Mutating a minibinder against a CinA C-terminal domain

The target was a CinA C-terminal domain-containing protein from Bacteroidota, possibly a single domain of the full protein.

Target sequence: MSSLEKVIASKFKELNKTLSIAESCTGGSICSKIVSNDGASSYFKGGVVCYSTESKINILGLDAKTINNYSVVSKEVCELMAISVKNLFNSDFSIATTGNAGPGKGESNAKIGKVFISVATENNVNTYELNFDGDRKKVINNTILRALELLNDNL

Its site centred on the strand G47 to C50, flanked by helical residues including C31, V35 and S41 on one side and N58, I59 and L88 on the other. The 91-residue binder paired its first strand with that strand and laid its first helix across target I59 and L88.

Starting binder: GPEKQFLIIKIDTDEDGDIVITVGVVKPGETLDDLEELEEIKVKPHLAPKVREVVKRVIQAYFPGGGYDLELVRKAAAALKEEIERLARES

Structure prediction before any mutation:
């Protein structure tokens, strides 16, 4: 359905604000959903896809101590991913996701279907812990939907 | 005319532990399955802090707003590759 993406685009245009995205477990699928809507060109600055712990440290600049203390699938890491990508692109808003979409365990002890979504605004960062049922495809599709809903809620 | 492109940076680690950065673009109405890879850059992990600063500086210099001109994105990708490869030669 195109209505949610169009509502988001309309809100960003009215605010004259910009968005960046940092993805891990979703593999770029949130970016893909955003760019599928022609209206994204007015507000979307781009995205970073970081699969591994090392890529989060290396490119997003997350401190290795923080990742060791909290796990890569955590509220704390997800919030730092959102803050970092917002800084990297100099955007007004950002979305970040980290979690375990399966089918394997990944780099953490998180159960398949555990996902964090952070929405960073100009003033704060709001983070949501979610647990989705189903296989990798279902987890990713639900994460995309929830990320867009939560972004819209924060605009 | 200038068609807007969206910058995507994919970052991974290869089997040797090296950082692999793929710089690509996606057009409005396309998905990441249609990603056009512009550059692939491999660097040793100890260079990561310097690489991050290069990436940040280039992105912010070339992309102050939403959406991108393909010509600007290609220039930015080439600049990233050149500067990161220079860092690697100096180490």
């Amino acid at each position: 359905m195109s209505s949610l993406e169009k509502v988001i685009a309309s809100k960003f245009k009215e605010l004259n604000k910009t968005l960046s995205i940092a993805e891990s477990c979703t593999g770029g699928s949130i970016c893909s959903k955003i760019v599928s809507n022609d209206g994204a060109s007015s507000y979307f600055k781009g995205g970073v896809v970081c699969y591994s712990t090392e890529s989060k440290i290396n490119i997003l600049g997350l401190d290795a101590k923080t990742i060791n203390n909290y796990s890569v699938v955590s509220k704390e890491v997800c919030e730092l991913m959102a803050i970092s990508v917002k800084n990297l692109f100099n955007s007004d808003f950002s979305i970040a996701t980290t979690g375990n979409a399966g089918p394997g365990k990944g780099e953490s002890n998180a159960k398949i279907g555990k996902v964090f979504i952070s929405v960073a605004t100009e003033n704060n960062v709001n983070t949501y812990e979610l647990n989705f049922d189903g296989d990798r495809k279902k987890v990713i599709n639900n994460t995309i939907l929830r990320a867009l809903e939560l972004l819209n809620d924060n605009l | 005319g200038p068609e807007k492109q969206f910058l995507i940076i994919k970052i991974d680690t290869d089997e040797d532990g090296d950082i692999v950065i793929t710089v690509g673009v996606v057009k409005p109405g396309e998905t990441l399955d249609d990603l056009e890879e512009l550059e692939e850059i491999k660097v040793k992990p100890h260079l990561a802090p310097k690489v991050r600063e290069v990436v940040k500086r280039v992105i912010q210099a070339y992309f102050p707003g939403g959406g991108y001109d393909l010509e600007l994105v290609r220039k930015a990708a080439a600049a990233l590759k050149e500067e990161i490869e220079r860092l690697a030669r100096e180490s």

All structures and binding outcomes here were predicted from models, and none was measured. Each mutant was built on the best design so far, the incumbent, and compared with it. Mutations always refer to the binder.

The first mutant combined I11→M and I21→V. Binder I11, on the first strand, had packed against target V48, C50, S55 and I59 and made a backbone hydrogen bond to V49, while I21, on the second strand, had touched target I59. Computed binding went down sharply. M11 kept only target I59, and V21 had no steady contact. A flexible methionine and a shorter valine probably filled this hydrophobic patch less well than the isoleucines.

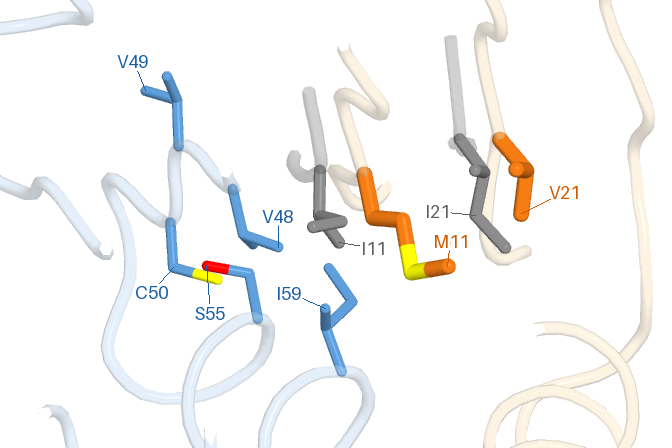
I11→M and I21→V near target V48, C50 and I59, with old side chains gray, new ones orange and target residues blue. Here and below, any dashes link polar atoms that lie close in one sampled model; the text goes by what most predictions agree on, which may be fewer bonds.

I11→F, I19→V and K56→R came next. Besides I11 in its patch, these replaced second-strand I19, against target N58, and first-helix K56, which had hydrogen-bonded to target N87 and packed on L88. Computed binding again fell a long way. F11 retained target V48, C50 and I59 but lost the V49 backbone bond, V19 added target I59, and R56 lost N87. Both I11 replacements had loosened strand pairing, a plausible cause, though neither was tested alone.

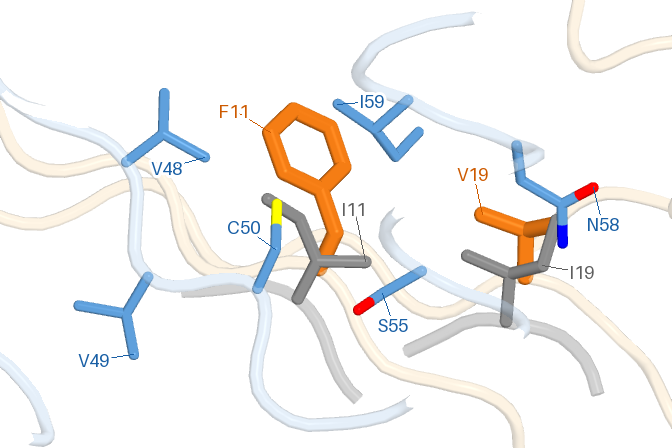
I11→F and I19→V beside target V48, V49, C50, N58 and I59.

A48→N enlarged a first-helix alanine that had rested on target N58. The result was a large drop in computed binding. The asparagine gained a hydrogen bond to N58, but binder contacts with target S41, L60 and K45 disappeared. A bigger polar group at this close approach may have shifted the binder, costing more than the new bond returned.

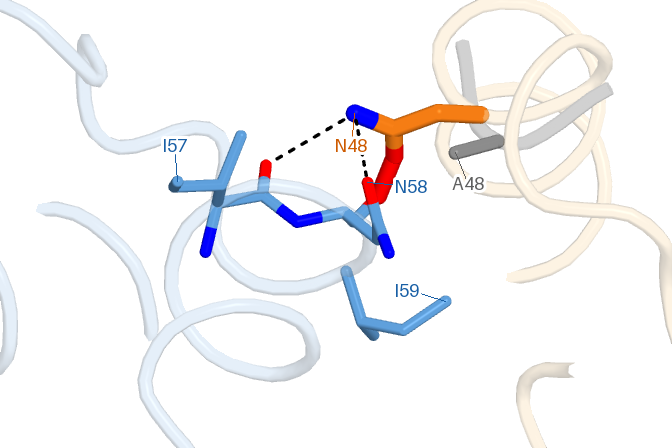
A48→N with target I57, N58 and I59.

L7→K altered a first-strand residue whose backbone had bonded to target G47. Computed binding went down steeply. The lysine reached the backbone of target K45 and packed on F89, but the G47 bond vanished, as did binder I11's contact with target C50. The new side-chain contacts apparently came at the expense of strand pairing.

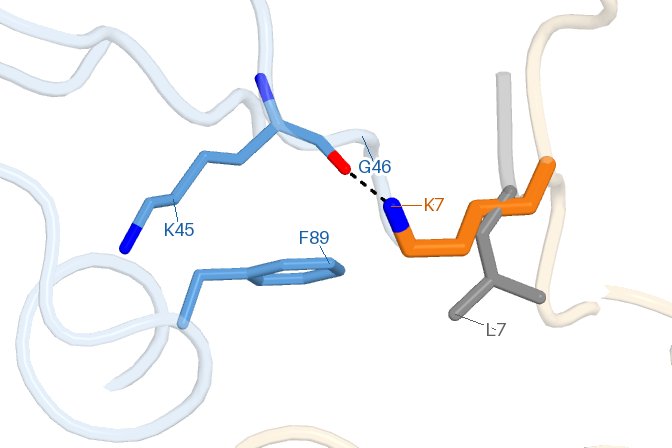
L7→K with target K45, G46 and F89.

F6→Y and K10→L both lay on the first strand, where F6 had nestled among target V35, A40, S41 and F44, and K10 had leaned on V49. Computed binding went down. Both kept their packing, and Y6 added a bond to the target S41 backbone, but binder G29 lost its backbone bond to target V35. Accommodating the hydroxyl may have displaced that loop, although L10 could also have contributed.

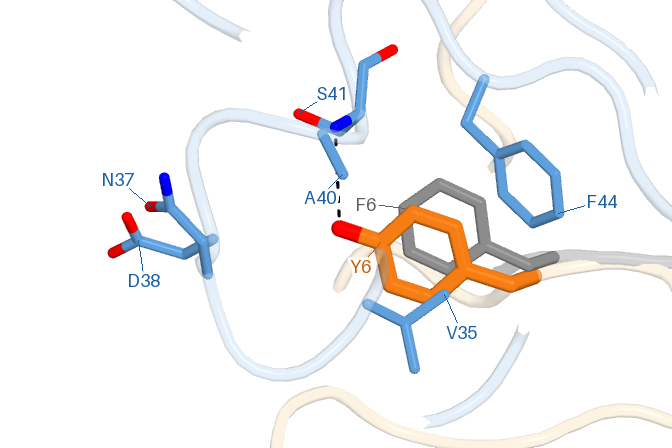
F6→Y among target V35, A40, S41 and F44.

V55→L lengthened a first-helix side chain that had touched target L88. Computed binding went up, making this mutant the incumbent. The leucine packed on target I59 instead, while binder R52 lost its bonds to the backbone of target I59 and L60. Extra nonpolar reach probably suited the hydrophobic surface between target I59 and L88.

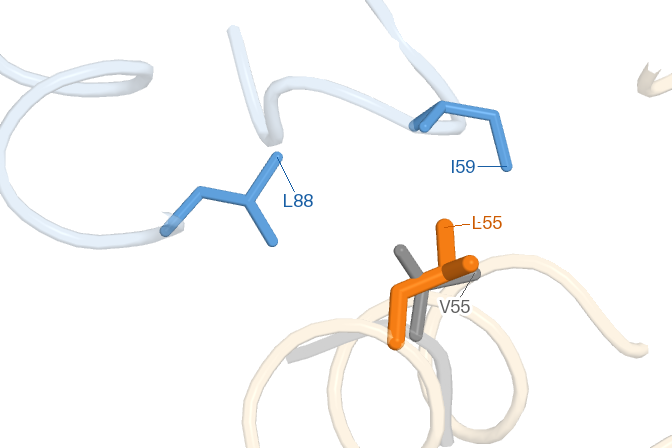
V55→L with target I59 and L88.

The next mutant carried F6→G, K10→F and R52→I. F6 had occupied its pocket and K10 had only grazed target V49, while R52, in the first helix, had bonded to the target N58 backbone and packed on I59 and G61. Computed binding declined. G6 merely brushed target F44 and K45, F10 packed on V49, and I52 touched target N58 and I59 without hydrogen bonding. Bonds to target N87 and F44 also went. Emptying the pocket was a likely cost, inseparable here from the other changes.

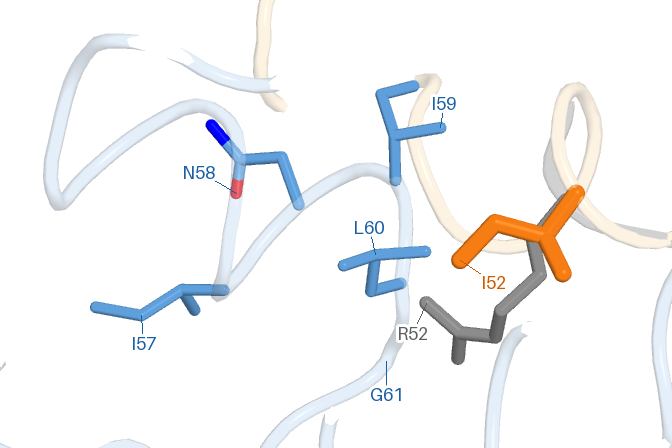
R52→I alongside target N58, I59, L60 and G61.

L55→R put a charge in place of the leucine lying against target I59. Computed binding went down drastically, and the model could not place the binder with confidence. With no reliable contacts to read, the presumed cause was a long charged group forced against a hydrophobic surface.

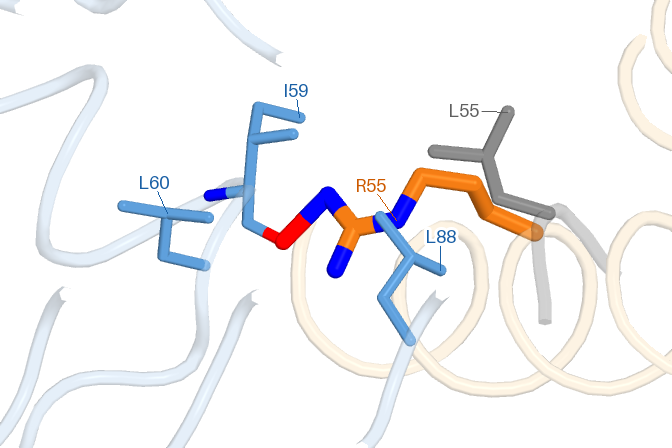
L55→R near target I59, L60 and L88.

I9→E was paired with F63→R. First-strand I9 had made backbone bonds to target G47 and V49, and the backbone of loop residue F63 had bonded to target K45. Here too computed binding fell heavily, with no dependable binding mode. Both mutations replaced hydrophobic side chains with charges, and either might have disturbed the fold or the interface.

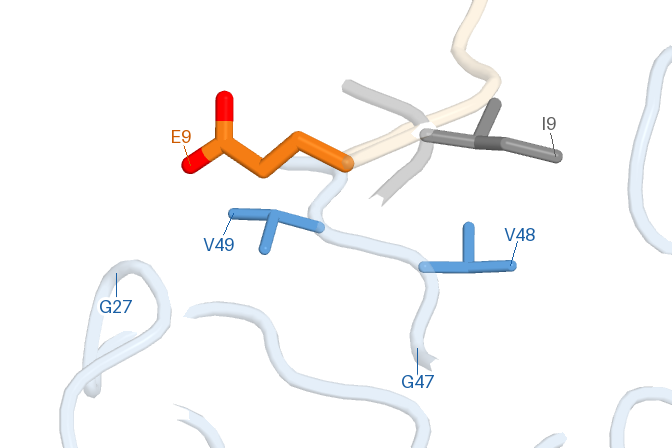
I9→E, overlaid on the incumbent's pose, with target G27, G47, V48 and V49.

T13→E, R52→N and F63→L were tried together. First-strand T13 had hydrogen-bonded to target S52, R52 had bonded to the target N58 backbone, and F63 had held target K45 through its own backbone. Computed binding went up, and all were carried forward. E13 packed against target K56, and N52 bonded to the target I59 backbone while still packing on I59 and G61. L63 scarcely touched K45, and bonds to target N87 and F44 were lost. Glutamate near a lysine and a compact hydrogen-bond donor at 52 were plausible gains, but neither was isolated.

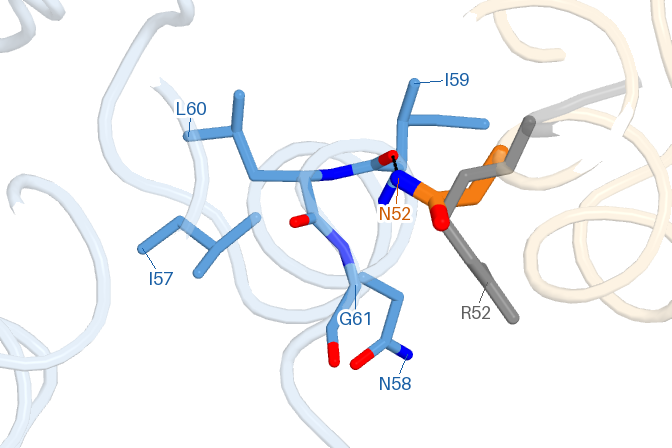
R52→N alongside target N58, I59, L60 and G61.

I8→V and L55→N changed a first-strand residue packed on target C31 and the helix leucine, which by then only skimmed target I59 and L88. Computed binding went down by a wide margin. V8 lost C31 and just grazed target G47 and V49, while N55 stayed as marginal as the leucine. Lost packing at 8 could explain this, as could polarity at 55, in keeping with the arginine result.

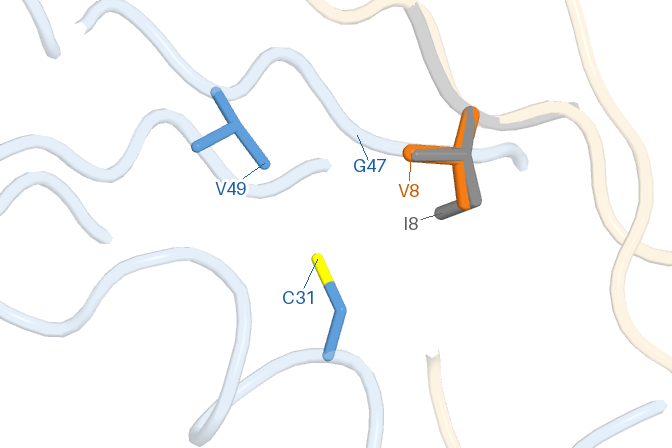
I8→V with target C31, G47 and V49.

K56→L and I59→F sat in the binder's first helix, where both old residues had touched target L88, and I59 also F89. A large fall in computed binding followed. Both kept L88, but F59 missed F89, binder Q60 lost its bonds to the target N87 and L88 backbone, and binder P64 let go of target K45. The bulkier ring may have pushed the end of the helix away, though L56 could have shared the blame.

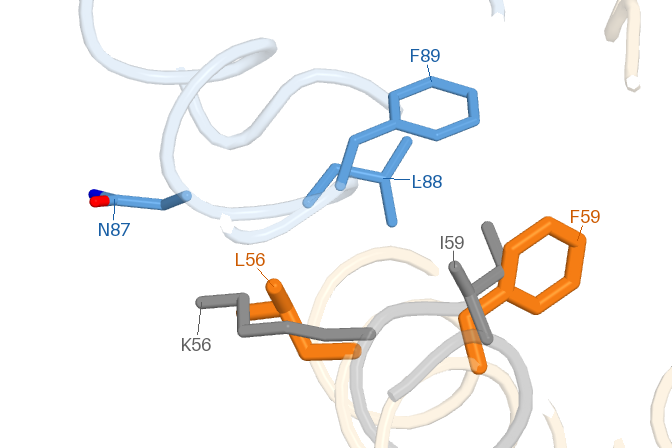
I59→F and K56→L facing target N87, L88 and F89.

G66→P and Y68→Q lay in the loop after that helix. G66 had hardly met target K45, whereas Y68 had packed on it and bonded to its backbone. Computed binding rose, and the pair joined the incumbent. P66 packed on target T18, S42, Y43 and F44, binder G67 regained its backbone bond to F44, and Q68 made no lasting contact. Proline probably added packing surface and stiffened the loop, although the mutations were never separated.

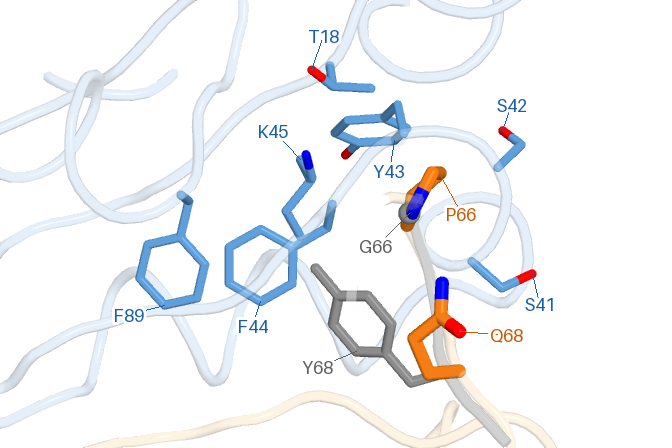
G66→P and Y68→Q near target T18, S42, Y43, F44 and K45.

E30→A and I59→A trimmed a loop glutamate that had brushed target S32, V35 and S36, and the helix isoleucine on target L88 and F89. Computed binding went down. A30 remained peripheral, A59 barely reached L88, and binder Q60 lost its bond to that residue's backbone. Since the contacts at 30 were unchanged, lost hydrophobic packing at 59 seemed the likelier cause.

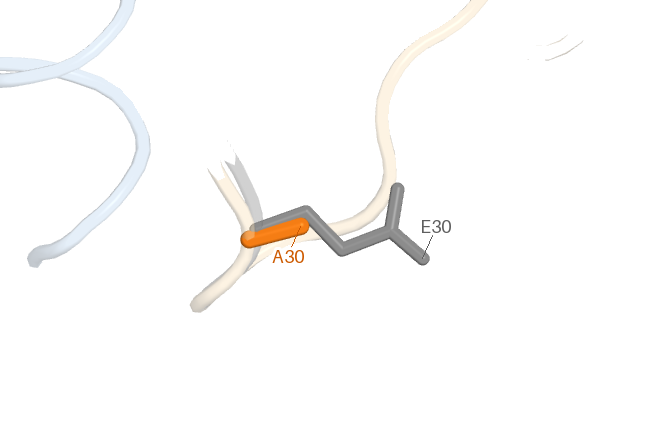
E30→A, with no target residue close enough to be drawn.

V73→L and L80→M were in the second helix, where neither old residue had steadily touched the target. Computed binding went up, and both were kept. The new residues also stayed off the interface. Elsewhere, binder I8 gained target F44, and the backbones of binder E30 and L63 bonded to target S36 and K45, while binder K4 lost target S41 and P66 lost F44. Direct contacts could not explain the gain, which may have come from repacking within the binder.

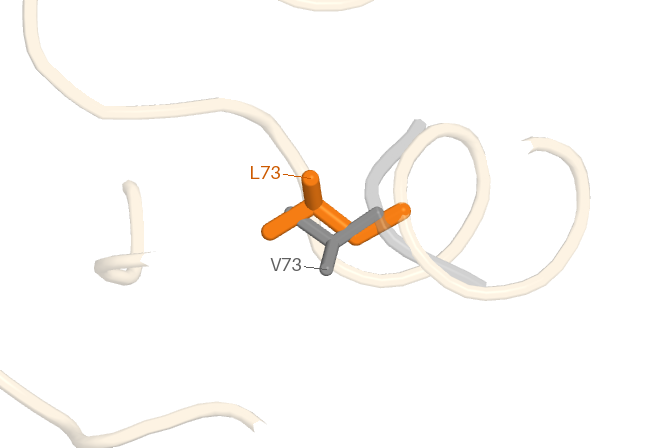
V73→L, with no target residue near enough to be shown.

K10→E reversed the charge of a first-strand residue in faint contact with target V49 and Y51. Computed binding held about level, so the incumbent stayed. E10 packed on Y51 and hydrogen-bonded to it, but a probably exposed bond like this may gain little over bonding to water.

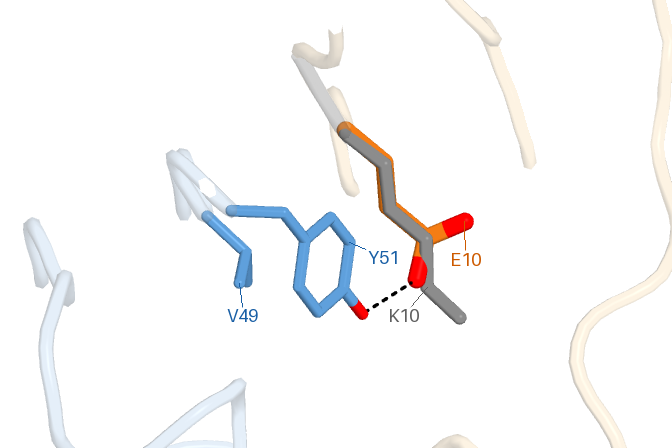
K10→E with target V49 and Y51.

The best design carried T13→E, R52→N, V55→L, F63→L, G66→P, Y68→Q, V73→L and L80→M. Its computed binding was far above that of the start, with a confidently modelled interface.

Final binder: GPEKQFLIIKIDEDEDGDIVITVGVVKPGETLDDLEELEEIKVKPHLAPKVNEVLKRVIQAYLPGPGQDLELLRKAAAAMKEEIERLARES

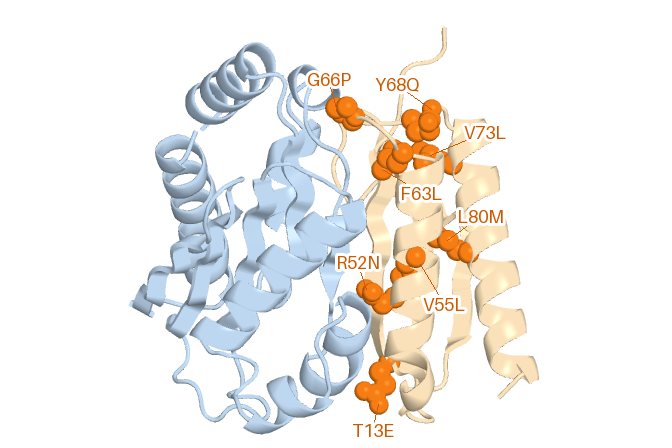
The final complex, with the target pale blue, the binder pale orange and side chains differing from the start as orange spheres.

The predictions favored a binder whose L7, I9 and I11 backbone stayed paired with target G47, V49 and Y51. Hydrophobic side chains supported that strand: phenylalanine at 6 among target V35, A40 and F44, and isoleucines at 8, on target C31, and 11, on target V48, C50 and I59. Along the first helix, the models preferred a small alanine at 48, leucine at 55 and isoleucine at 59 against target L88 and F89, with binder Q60 bonding to the target backbone. Glutamate at 13, asparagine at 52 and proline at 66 belonged to favorable combinations, without individual proof.

The predictions argued against charge at binder positions 7 and 55 and, less certainly because other mutations came along, against charge at 9 or 63, polarity at 55, or resizing the residues at 6, 8, 11 and 59. A new hydrogen bond was not enough by itself, and mutants that gained one while losing backbone bonds had lower computed binding when the losses involved target V35, K45 or G47.